Mutating an antibody against a DUF7673 protein

The target is a DUF7673 domain-containing protein from Chromobacterium.

Target sequence (residues written without a prefix): MDNHLTKIHQISRFCATAQDKGHPALARLMTHAQRDSGQSQVVASFLLSLYNGSRFKFDLTNFRRLDLEVFTDCLSVLEMDWSPLQEVHTYFKNGGEVFEKLAEDWRIKDYSKETTR

Starting antibody Fv (heavy chain H: and light chain L:, each numbered sequentially): VH: QVQLQQSGPRLVRPSQTLSLTCAISGDSVSNTKAAWSWIRQSPSRGLEWLGRTSYQVKWLNDYAVSVKSRITVNPDTSRNQFTLQLNSVTPEDTALYYCARSPNEPGPPPRGYFDYWGQGTLVTVSS VL: QSALTQPASVSGSPGQSITISCTGTSSDVRPYLDINWYQQHPDKAPKVLLYESTKRASGVSSRFSGSKSGNTASLTISGLQAEDQADYHCSSAITIDNLVFGGGTKLTVL

Modelled complex:
């Protein structure tokens, strides 16, 4: 009984903390992803994989290319998205359009568009 | 064999723009497996990476924080070359400037070694 | 100063072995990063000797070898020869847009 309640409180505190850190981190990452740098390419791929992981894949070893602060923001967003309050794109006005344009701008491979004939 | 041939003026006035060109033979500036950098060398700061242009699905530009506000590196596919422009120069920009090629292949860790270098151009910034 | 620290100079006699160190000394330098090594003769461009800490570039003598432990990489030159007298630079790509060089080491062959 007490162990079960303790775990529920631990999860609740984790999710609240993750939300507080992850929301600002997500905003910073989206701004970064709209630049034309090599790190921006990695950030865009990461965000798209959270938006739709069956369509957009992310190579985890590309995290090694990022500045520490950018990598830490990615971790904060991952913590928030573990048990999400809402989908990552819904934090942005017209977020679906924003993320689809991001995929187009970076020409990220969309695995839903491969046909098997 | 890859060769890099530099050209450009050797004297630039303070506040003006430093411009250098690097002509490529034996490779293409649009080769997706390569990246094209400018590096400078001075007695006080040693070797210093300034910036890079590379082609993936589009042209990417990566610049060192120290010069990011003043630098542009431009590819020219028709002439198979790339250029450095450094704005608002001061005497502290006096250095020996090199262009260089590095591998640009996907995967970790980031590729940051330079396998081919230009001959170097000593640029003096003075009144 | 430089995020990578090298000794300013080293010296050795022909036939001996010498080692040049390269140590990450900045908060921006991650541990265990791969280090590249360059040889630079006077009035010449640098020439890559080693990349990924230990791999020799094409045409580089097996007398040149590299190792890495923690934040320190080492270039070892065995069978020292007169033409090895040059400046030696280490470098690392901290991130895609944060590439750093050590301050350089002047090797004198006595």
């Amino acid at each position: 009984m007490d162990n079960h309640l303790t775990k529920i409180h631990q999860i609740s505190r984790f999710c609240a903390t993750a939300q507080d850190k992850g929301h600002p981190a997500l905003a910073r990452l989206m701004t970064h992803a709209q630049r034309d740098s090599g790190q921006s390419q990695v950030v865009a791929s990461f965000l798209l994989s959270l938006y739709n992981g069956s369509r957009f894949k992310f190579d985890l070893t590309n995290f090694r290319r990022l500045d520490l602060e950018v990598f830490t923001d990615c971790l904060s967003v991952l913590e928030m998205d573990w048990s999400p309050l809402q989908e990552v794109h819904t934090y942005f006005k017209n977020g679906g359009e924003v993320f689809e344009k991001l995929a187009e701008d970076w020409r990220i491979k969309d695995y839903s568009k491969e046909t098997t004939r | 064999q890859v060769q890099l041939q530099q050209s450009g003026p050797r004297l630039v006035r303070p506040s003006q723009t430093l411009s250098l060109t690097c002509a490529i033979s034996g490779d293409s500036v649009s080769n997706t497996k390569a990246a094209w950098s400018w590096i400078r060398q001075s007695p006080s700061r040693g070797l210093e990476w300034l910036g890079r242009t590379s082609y993936q699905v589009k042209w990417l530009n990566d610049y060192a924080v120290s010069v990011k506000s003043r630098i542009t590196v431009n590819p020219d596919t028709s002439r198979n070359q790339f250029t450095l422009q450094l704005n608002s120069v001061t005497p502290e920009d006096t250095a020996l400037y090199y262009c260089a090629r590095s591998p640009n292949e996907p995967g970790p860790p980031p590729r940051g070694y330079f396998d081919y270098w230009g001959q170097g151009t000593l640029v003096t910034v003075s009144s | 100063q430089s995020a990578l620290t090298q000794p300013a100079s080293v010296s050795g006699s022909p036939g001996q072995s010498i080692t040049i160190s390269c140590t990450g000394t900045s908060s921006d330098v991650r541990p265990y990063l791969d280090i590249n090594w360059y040889q630079q003769h006077p009035d010449k461009a640098p020439k890559v000797l080693l990349y990924e800490s230990t791999k020799r570039a094409s045409g580089v003598s097996s007398r040149f070898s590299g190792s890495k432990s923690g934040n320190t990489a080492s270039l070892t030159i065995s069978g020292l020869q007169a033409e090895d007298q040059a400046d030696y630079h280490c470098s690392s790509a901290i991130t895609i847009d944060n590439l750093v060089f050590g301050g350089g080491t002047k090797l004198t062959v006595l």

Every structure and outcome here is a computer prediction, with no laboratory measurement behind it.

Design 1. Q: L:D97 in CDR-L3 hydrogen-bonds to target Q39 and lies near the like-charged D67. Is L:D97->Y a predicted upgrade? A: No, a downgrade, so the starting design remains the running best. The variant cannot be placed reliably on the target. Relieving the charge repulsion may not make up for disturbing the Q39 bond or fitting in a bulky ring.

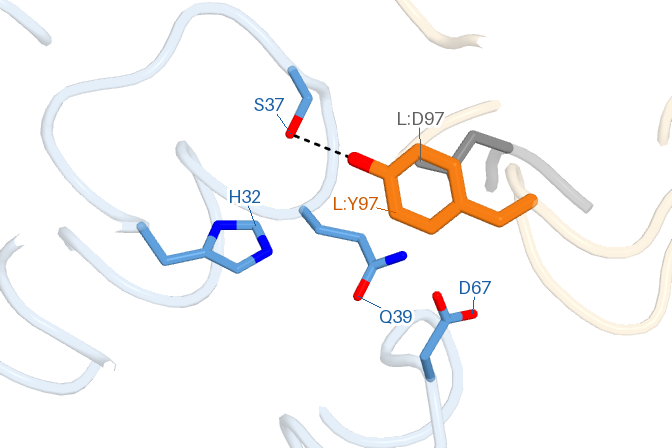
L:D97->Y is shown with the old side chain in gray, the new one in orange, and target H32, S37, Q39 and D67 in blue. These views use one predicted model apiece and draw its polar contacts as dashes; a bond that most other predictions lack is treated as absent in the text.

Design 2. Q: L:R30 in CDR-L1 hydrogen-bonds to the backbone of target R64. Is the L:R30->T variant predicted to be a stronger binder than the running best, or a weaker one? A: A weaker one in the prediction, and its placement is uncertain. Threonine is probably too short to reach the backbone as arginine does.

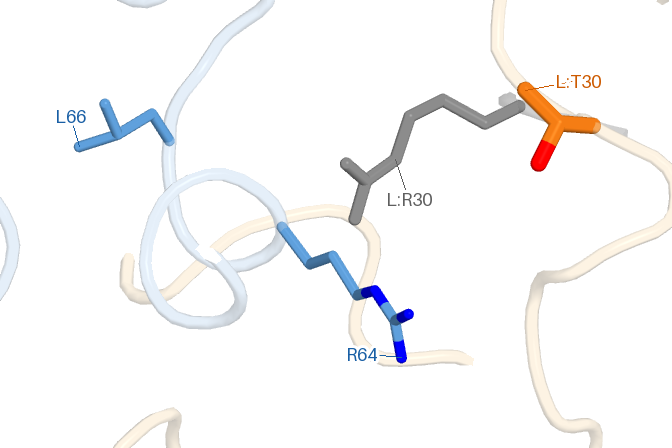
L:R30->T is laid onto the earlier design's pose, beside target R64 and L66.

Design 3. Q: L:R30->D replaces that same partner of the R64 backbone with an acid. What is the expected binding outcome? A: Likely impaired relative to the running best. No dependable pose emerges. Aspartate is short and cannot donate a hydrogen bond from its charged side chain, so both replacements suggest that a long donor suits this position.

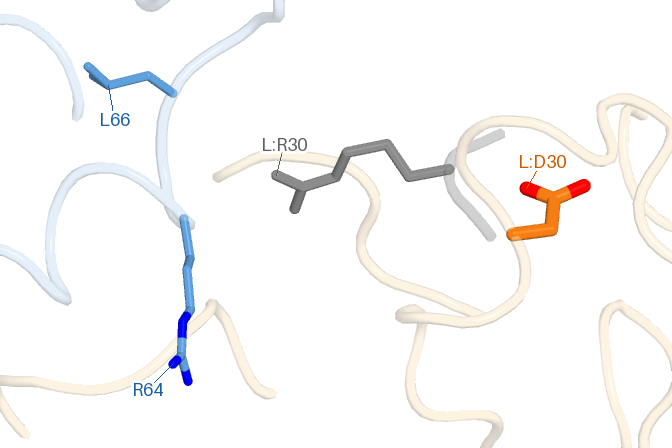
L:R30->D is overlaid on the earlier design's pose, with target R64 and L66.

Design 4. Q: H:K58 in CDR-H2 rests against target W106. Is H:K58->N an upgrade in the model? A: No, a downgrade, with contacts too uncertain to read. Lysine's long hydrocarbon stem can lie along an aromatic ring, and the shorter, polar asparagine probably covers it less well.

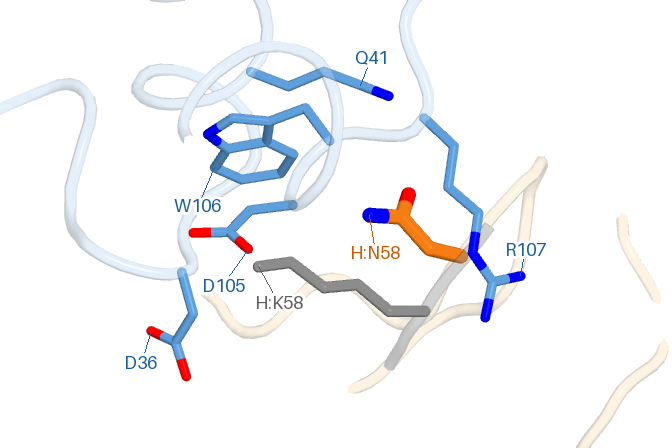
H:K58->N appears with target D36, Q41, D105, W106 and R107.

Design 5. Q: H:L60 in CDR-H2 also touches target W106, while H:P110 in CDR-H3 leans on R65. Should we expect H:L60->Y/H:P110->L to bind more strongly than the running best, or more weakly? A: More weakly, by prediction, and the complex has no clear arrangement. Tyrosine may crowd W106, or losing proline may loosen the loop, but the two effects cannot be separated.

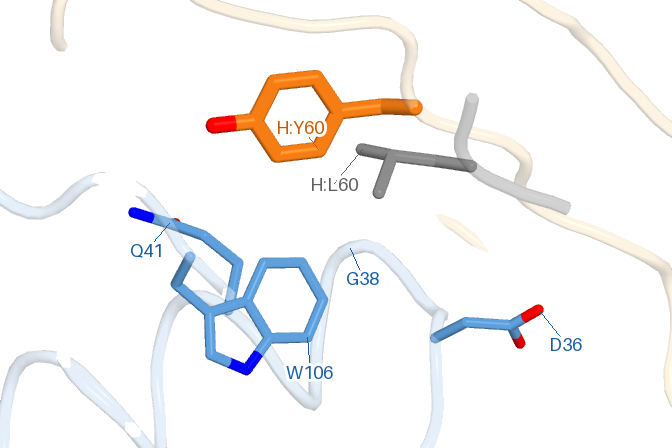
H:L60->Y is shown among target D36, G38, Q41 and W106.

Design 6. Q: L:I96 in CDR-L3 nestles against target G38, Q39 and R65, and shares a backbone-to-backbone hydrogen bond with R65. How is binding expected to fare with L:I96->R? A: Likely severely impaired. The model finds no convincing fit. Arginine would bring a long, positive side chain into a snug site beside the positive R65, which could also unsettle the backbone bond.

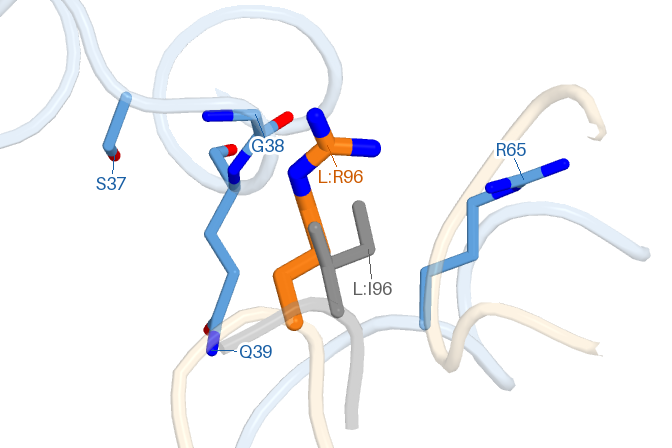
L:I96->R is laid onto the earlier design's pose, with target S37, G38, Q39 and R65.

Design 7. Q: L:T95 touches target L66 and hydrogen-bonds to D67, next to the seat of L:I96 against G38, Q39 and R65. Is L:T95->E/L:I96->E a predicted upgrade? A: No, a large downgrade, without a trustworthy pose. Two more acids beside L:D97 may repel target D67 while sacrificing close packing, though neither mutation can be blamed individually.

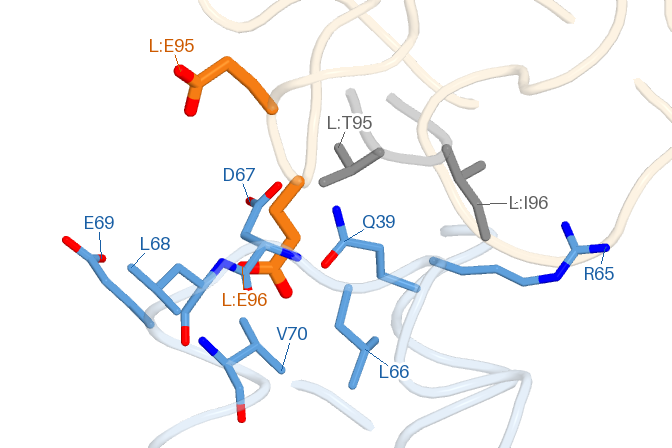
L:T95->E/L:I96->E is overlaid on the earlier design's pose, with target Q39, R65, L66, D67, L68, E69 and V70.

Design 8. Q: H:R111 in CDR-H3 has no consistent contact with the target. Does H:R111->E give a stronger predicted binder than the running best, or a weaker one? A: A stronger one in the model, and it becomes the running best. The glutamate has no consistent contact here either, and the hydrogen bonds from the H:G107 backbone to R65 and from L:R30 to the R64 backbone drop out. Contacts therefore do not explain the gain. Reversing the charge may make the loop more welcoming to target R64 and R65.

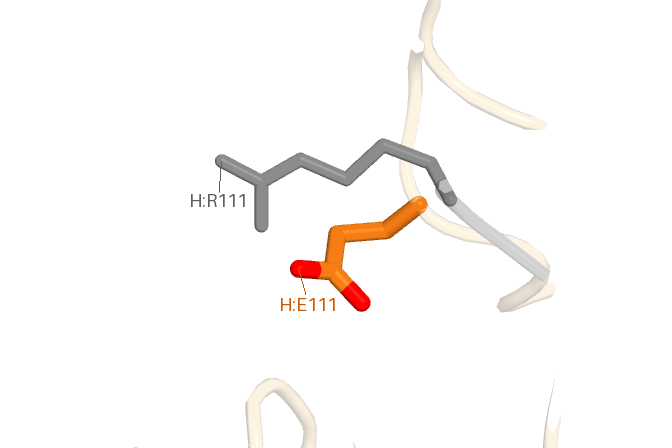
H:R111->E is shown with no target residue near enough to draw.

Design 9. Q: H:S54 in CDR-H2 makes no lasting contact with the target. What binding outcome is expected for H:S54->Y? A: Likely improved, and the mutation joins H:R111->E in the running best. Tyrosine hydrogen-bonds to the backbone of target G38, and H:L60 gains contact with D36. The ring plausibly carries a hydroxyl across a gap that serine cannot span.

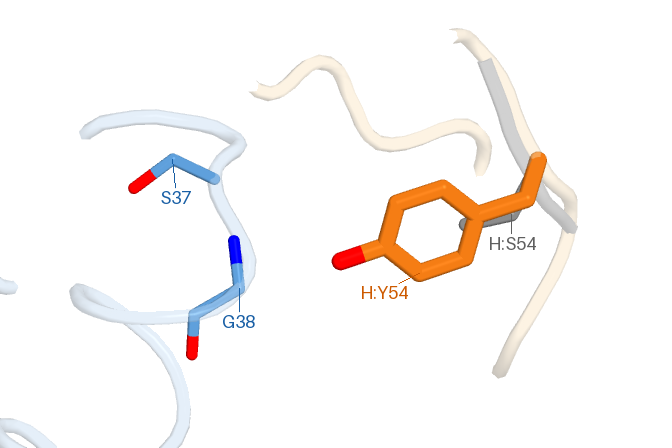
H:S54->Y appears beside target S37 and G38.

Design 10. Q: Neither H:P103 nor H:P109 in CDR-H3 reliably touches the target. Is H:P103->Y/H:P109->G a predicted upgrade? A: Yes, an upgrade, and both mutations enter the running best. H:Y103 finds no regular partner, H:G109 only grazes R65, and H:P108 loses its contact with target T61. These contacts leave the gain unexplained. Removing two rigid prolines might let the loop settle more comfortably, but the credit belongs to the pair.

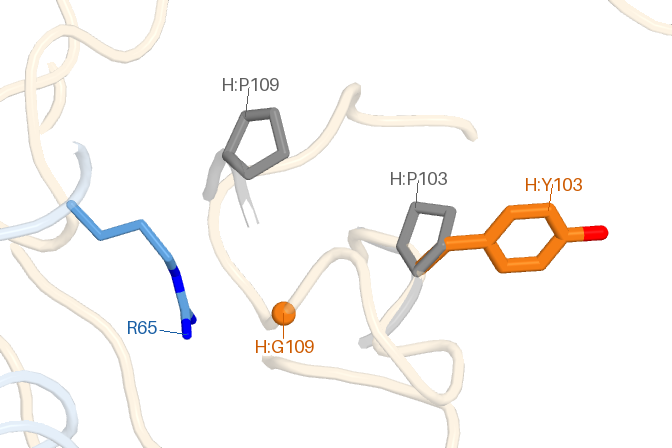
H:P103->Y/H:P109->G is shown near target R65, with the old binder laid onto the new pose.

Design 11. Q: L:Y32 in CDR-L1 lies against target R64, which L:I94 in CDR-L3 merely brushes. Is L:Y32->F/L:I94->L predicted to make a stronger binder or a weaker one? A: Neither; it is expected to bind about equally, and the running best stays. Phenylalanine does not hold the R64 contact, while leucine brushes R64 much as isoleucine does. These positions appear to tolerate conservative changes.

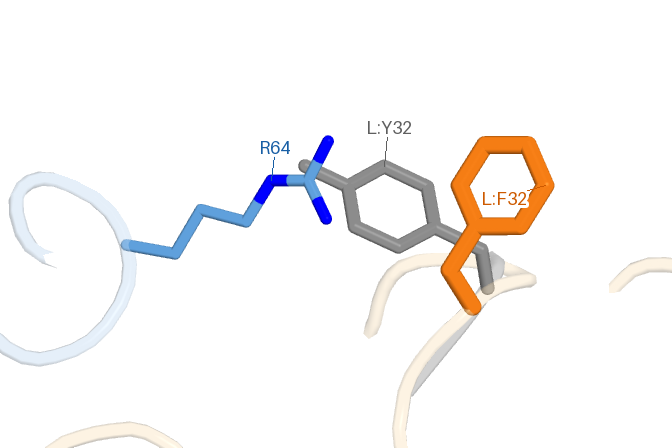
L:Y32->F is shown beside target R64.

Design 12. Q: H:L60 now packs against target D36, S37 and W106, while L:I94 just reaches R64. What should we expect of binding after H:L60->D/L:I94->R? A: Likely greatly impaired relative to the running best. The pose is unresolved, but each mutation could bring like charges together: aspartate near D36 and arginine near R64. Lost hydrophobic cover for W106 may add to the cost, and each mutation's share is unknown.

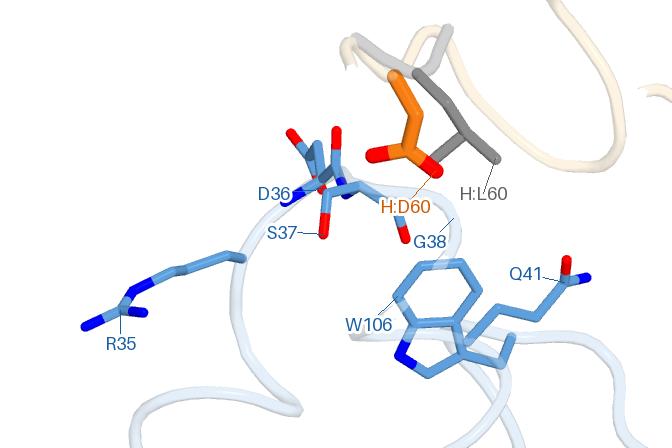
H:L60->D is laid onto the earlier design's pose, with target R35, D36, S37, G38, Q41 and W106.

Design 13. Q: L:T95 now fits against target R65, L66 and D67 and hydrogen-bonds to D67. Is L:T95->G an upgrade in the model? A: No, a large downgrade. Glycine keeps no stable contact, and H:L60 also loses touch with S37. Removing the side chain probably takes away an anchor and may leave CDR-L3 too flexible.

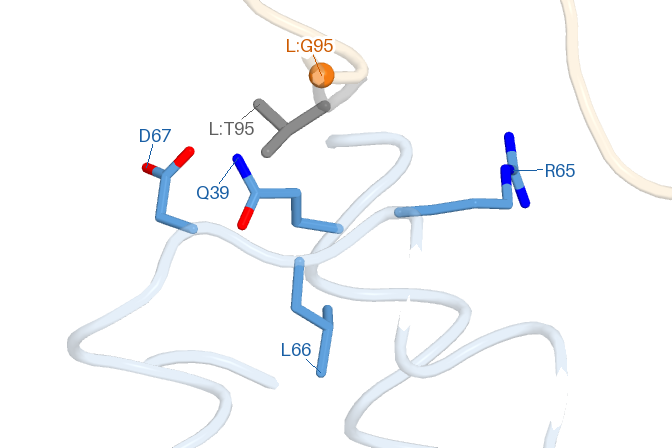
L:T95->G appears with target Q39, R65, L66 and D67.

Design 14. Q: L:T95->H puts a ring in place of that threonine, with its D67 bond and its packing along R65 to D67. Is predicted binding stronger or weaker? A: Weaker in the model, so threonine stays. Histidine still touches L66 and D67 and hydrogen-bonds to the backbones of R64 and L66, but the D67 bond and R65 packing are gone. The new bonds apparently cannot replace threonine's compact fit, although keeping some contact may explain why histidine costs less than glycine.

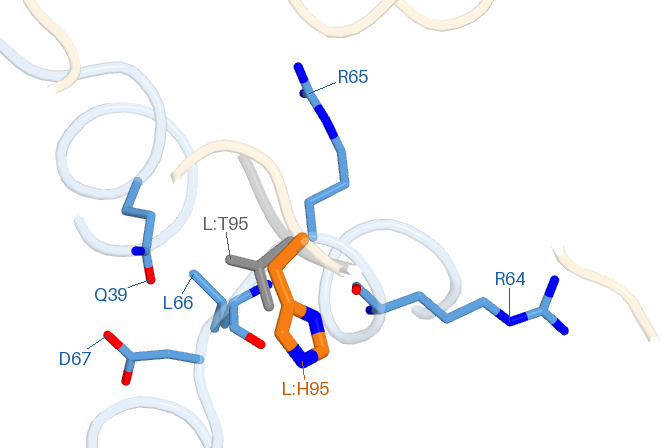
L:T95->H is shown with target Q39, R64, R65, L66 and D67.

Design 15. Q: L:Y32->F alone removes the hydroxyl from the tyrosine resting on target R64. What is the expected binding outcome? A: Likely comparable to the running best, which is retained. The R64 contact again fades, suggesting that neither it nor the hydroxyl contributes much.

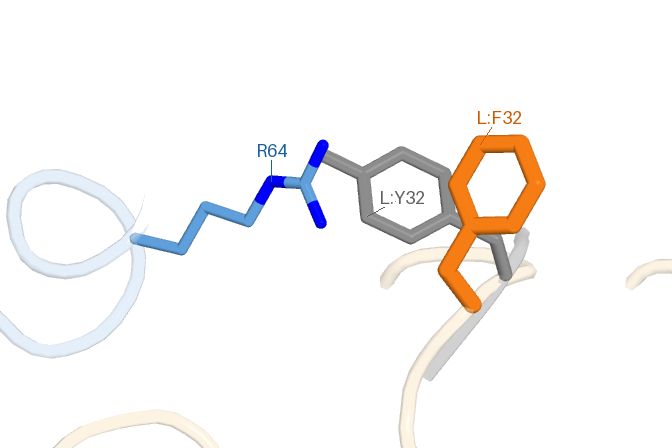
L:Y32->F appears next to target R64.

The overall best is design 10, which carries H:S54->Y/H:P103->Y/H:P109->G/H:R111->E. Its interface is modelled with confidence, and it is predicted to bind far better than the starting antibody.

Final sequence: VH: QVQLQQSGPRLVRPSQTLSLTCAISGDSVSNTKAAWSWIRQSPSRGLEWLGRTYYQVKWLNDYAVSVKSRITVNPDTSRNQFTLQLNSVTPEDTALYYCARSYNEPGPGPEGYFDYWGQGTLVTVSS VL: QSALTQPASVSGSPGQSITISCTGTSSDVRPYLDINWYQQHPDKAPKVLLYESTKRASGVSSRFSGSKSGNTASLTISGLQAEDQADYHCSSAITIDNLVFGGGTKLTVL

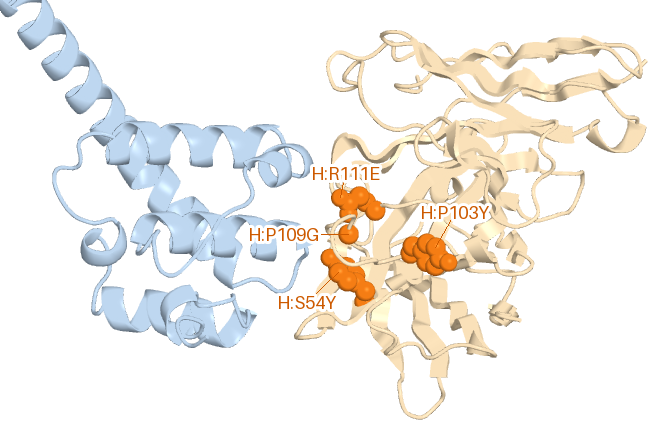
The whole final complex shows the target in pale blue and the binder in pale orange, with side chains that differ from the start as orange spheres.

What, then, does this target want from a binder? Along target R65 to D67, the predictions favor compact, branched side chains in CDR-L3: threonine at L:95 to bond with D67, and hydrophobic isoleucine at L:96 against G38, Q39 and R65. They also favor keeping L:D97 for Q39 and the long donor L:R30, whose bond to the R64 backbone is present in the final model.

Around target D36 to G38 and W106, they favor a far-reaching hydroxyl at H:Y54, probably a medium-sized hydrophobe at H:L60, and the long, positive H:K58, which ends up both touching W106 and forming a salt bridge with D36. H:V57, H:N61 and H:D62 also make contacts but are untested. In CDR-H3 they favor an acid at H:111, which pairs with R65 in the final model, along with H:Y103 and H:G109 taken together.

The predictions argue against shortening L:R30 or H:K58, removing or enlarging the L:T95 side chain, putting charge at L:96, and probably adding like charges near the target's charged residues. Conservative changes at L:32 and L:94 appear to make little difference.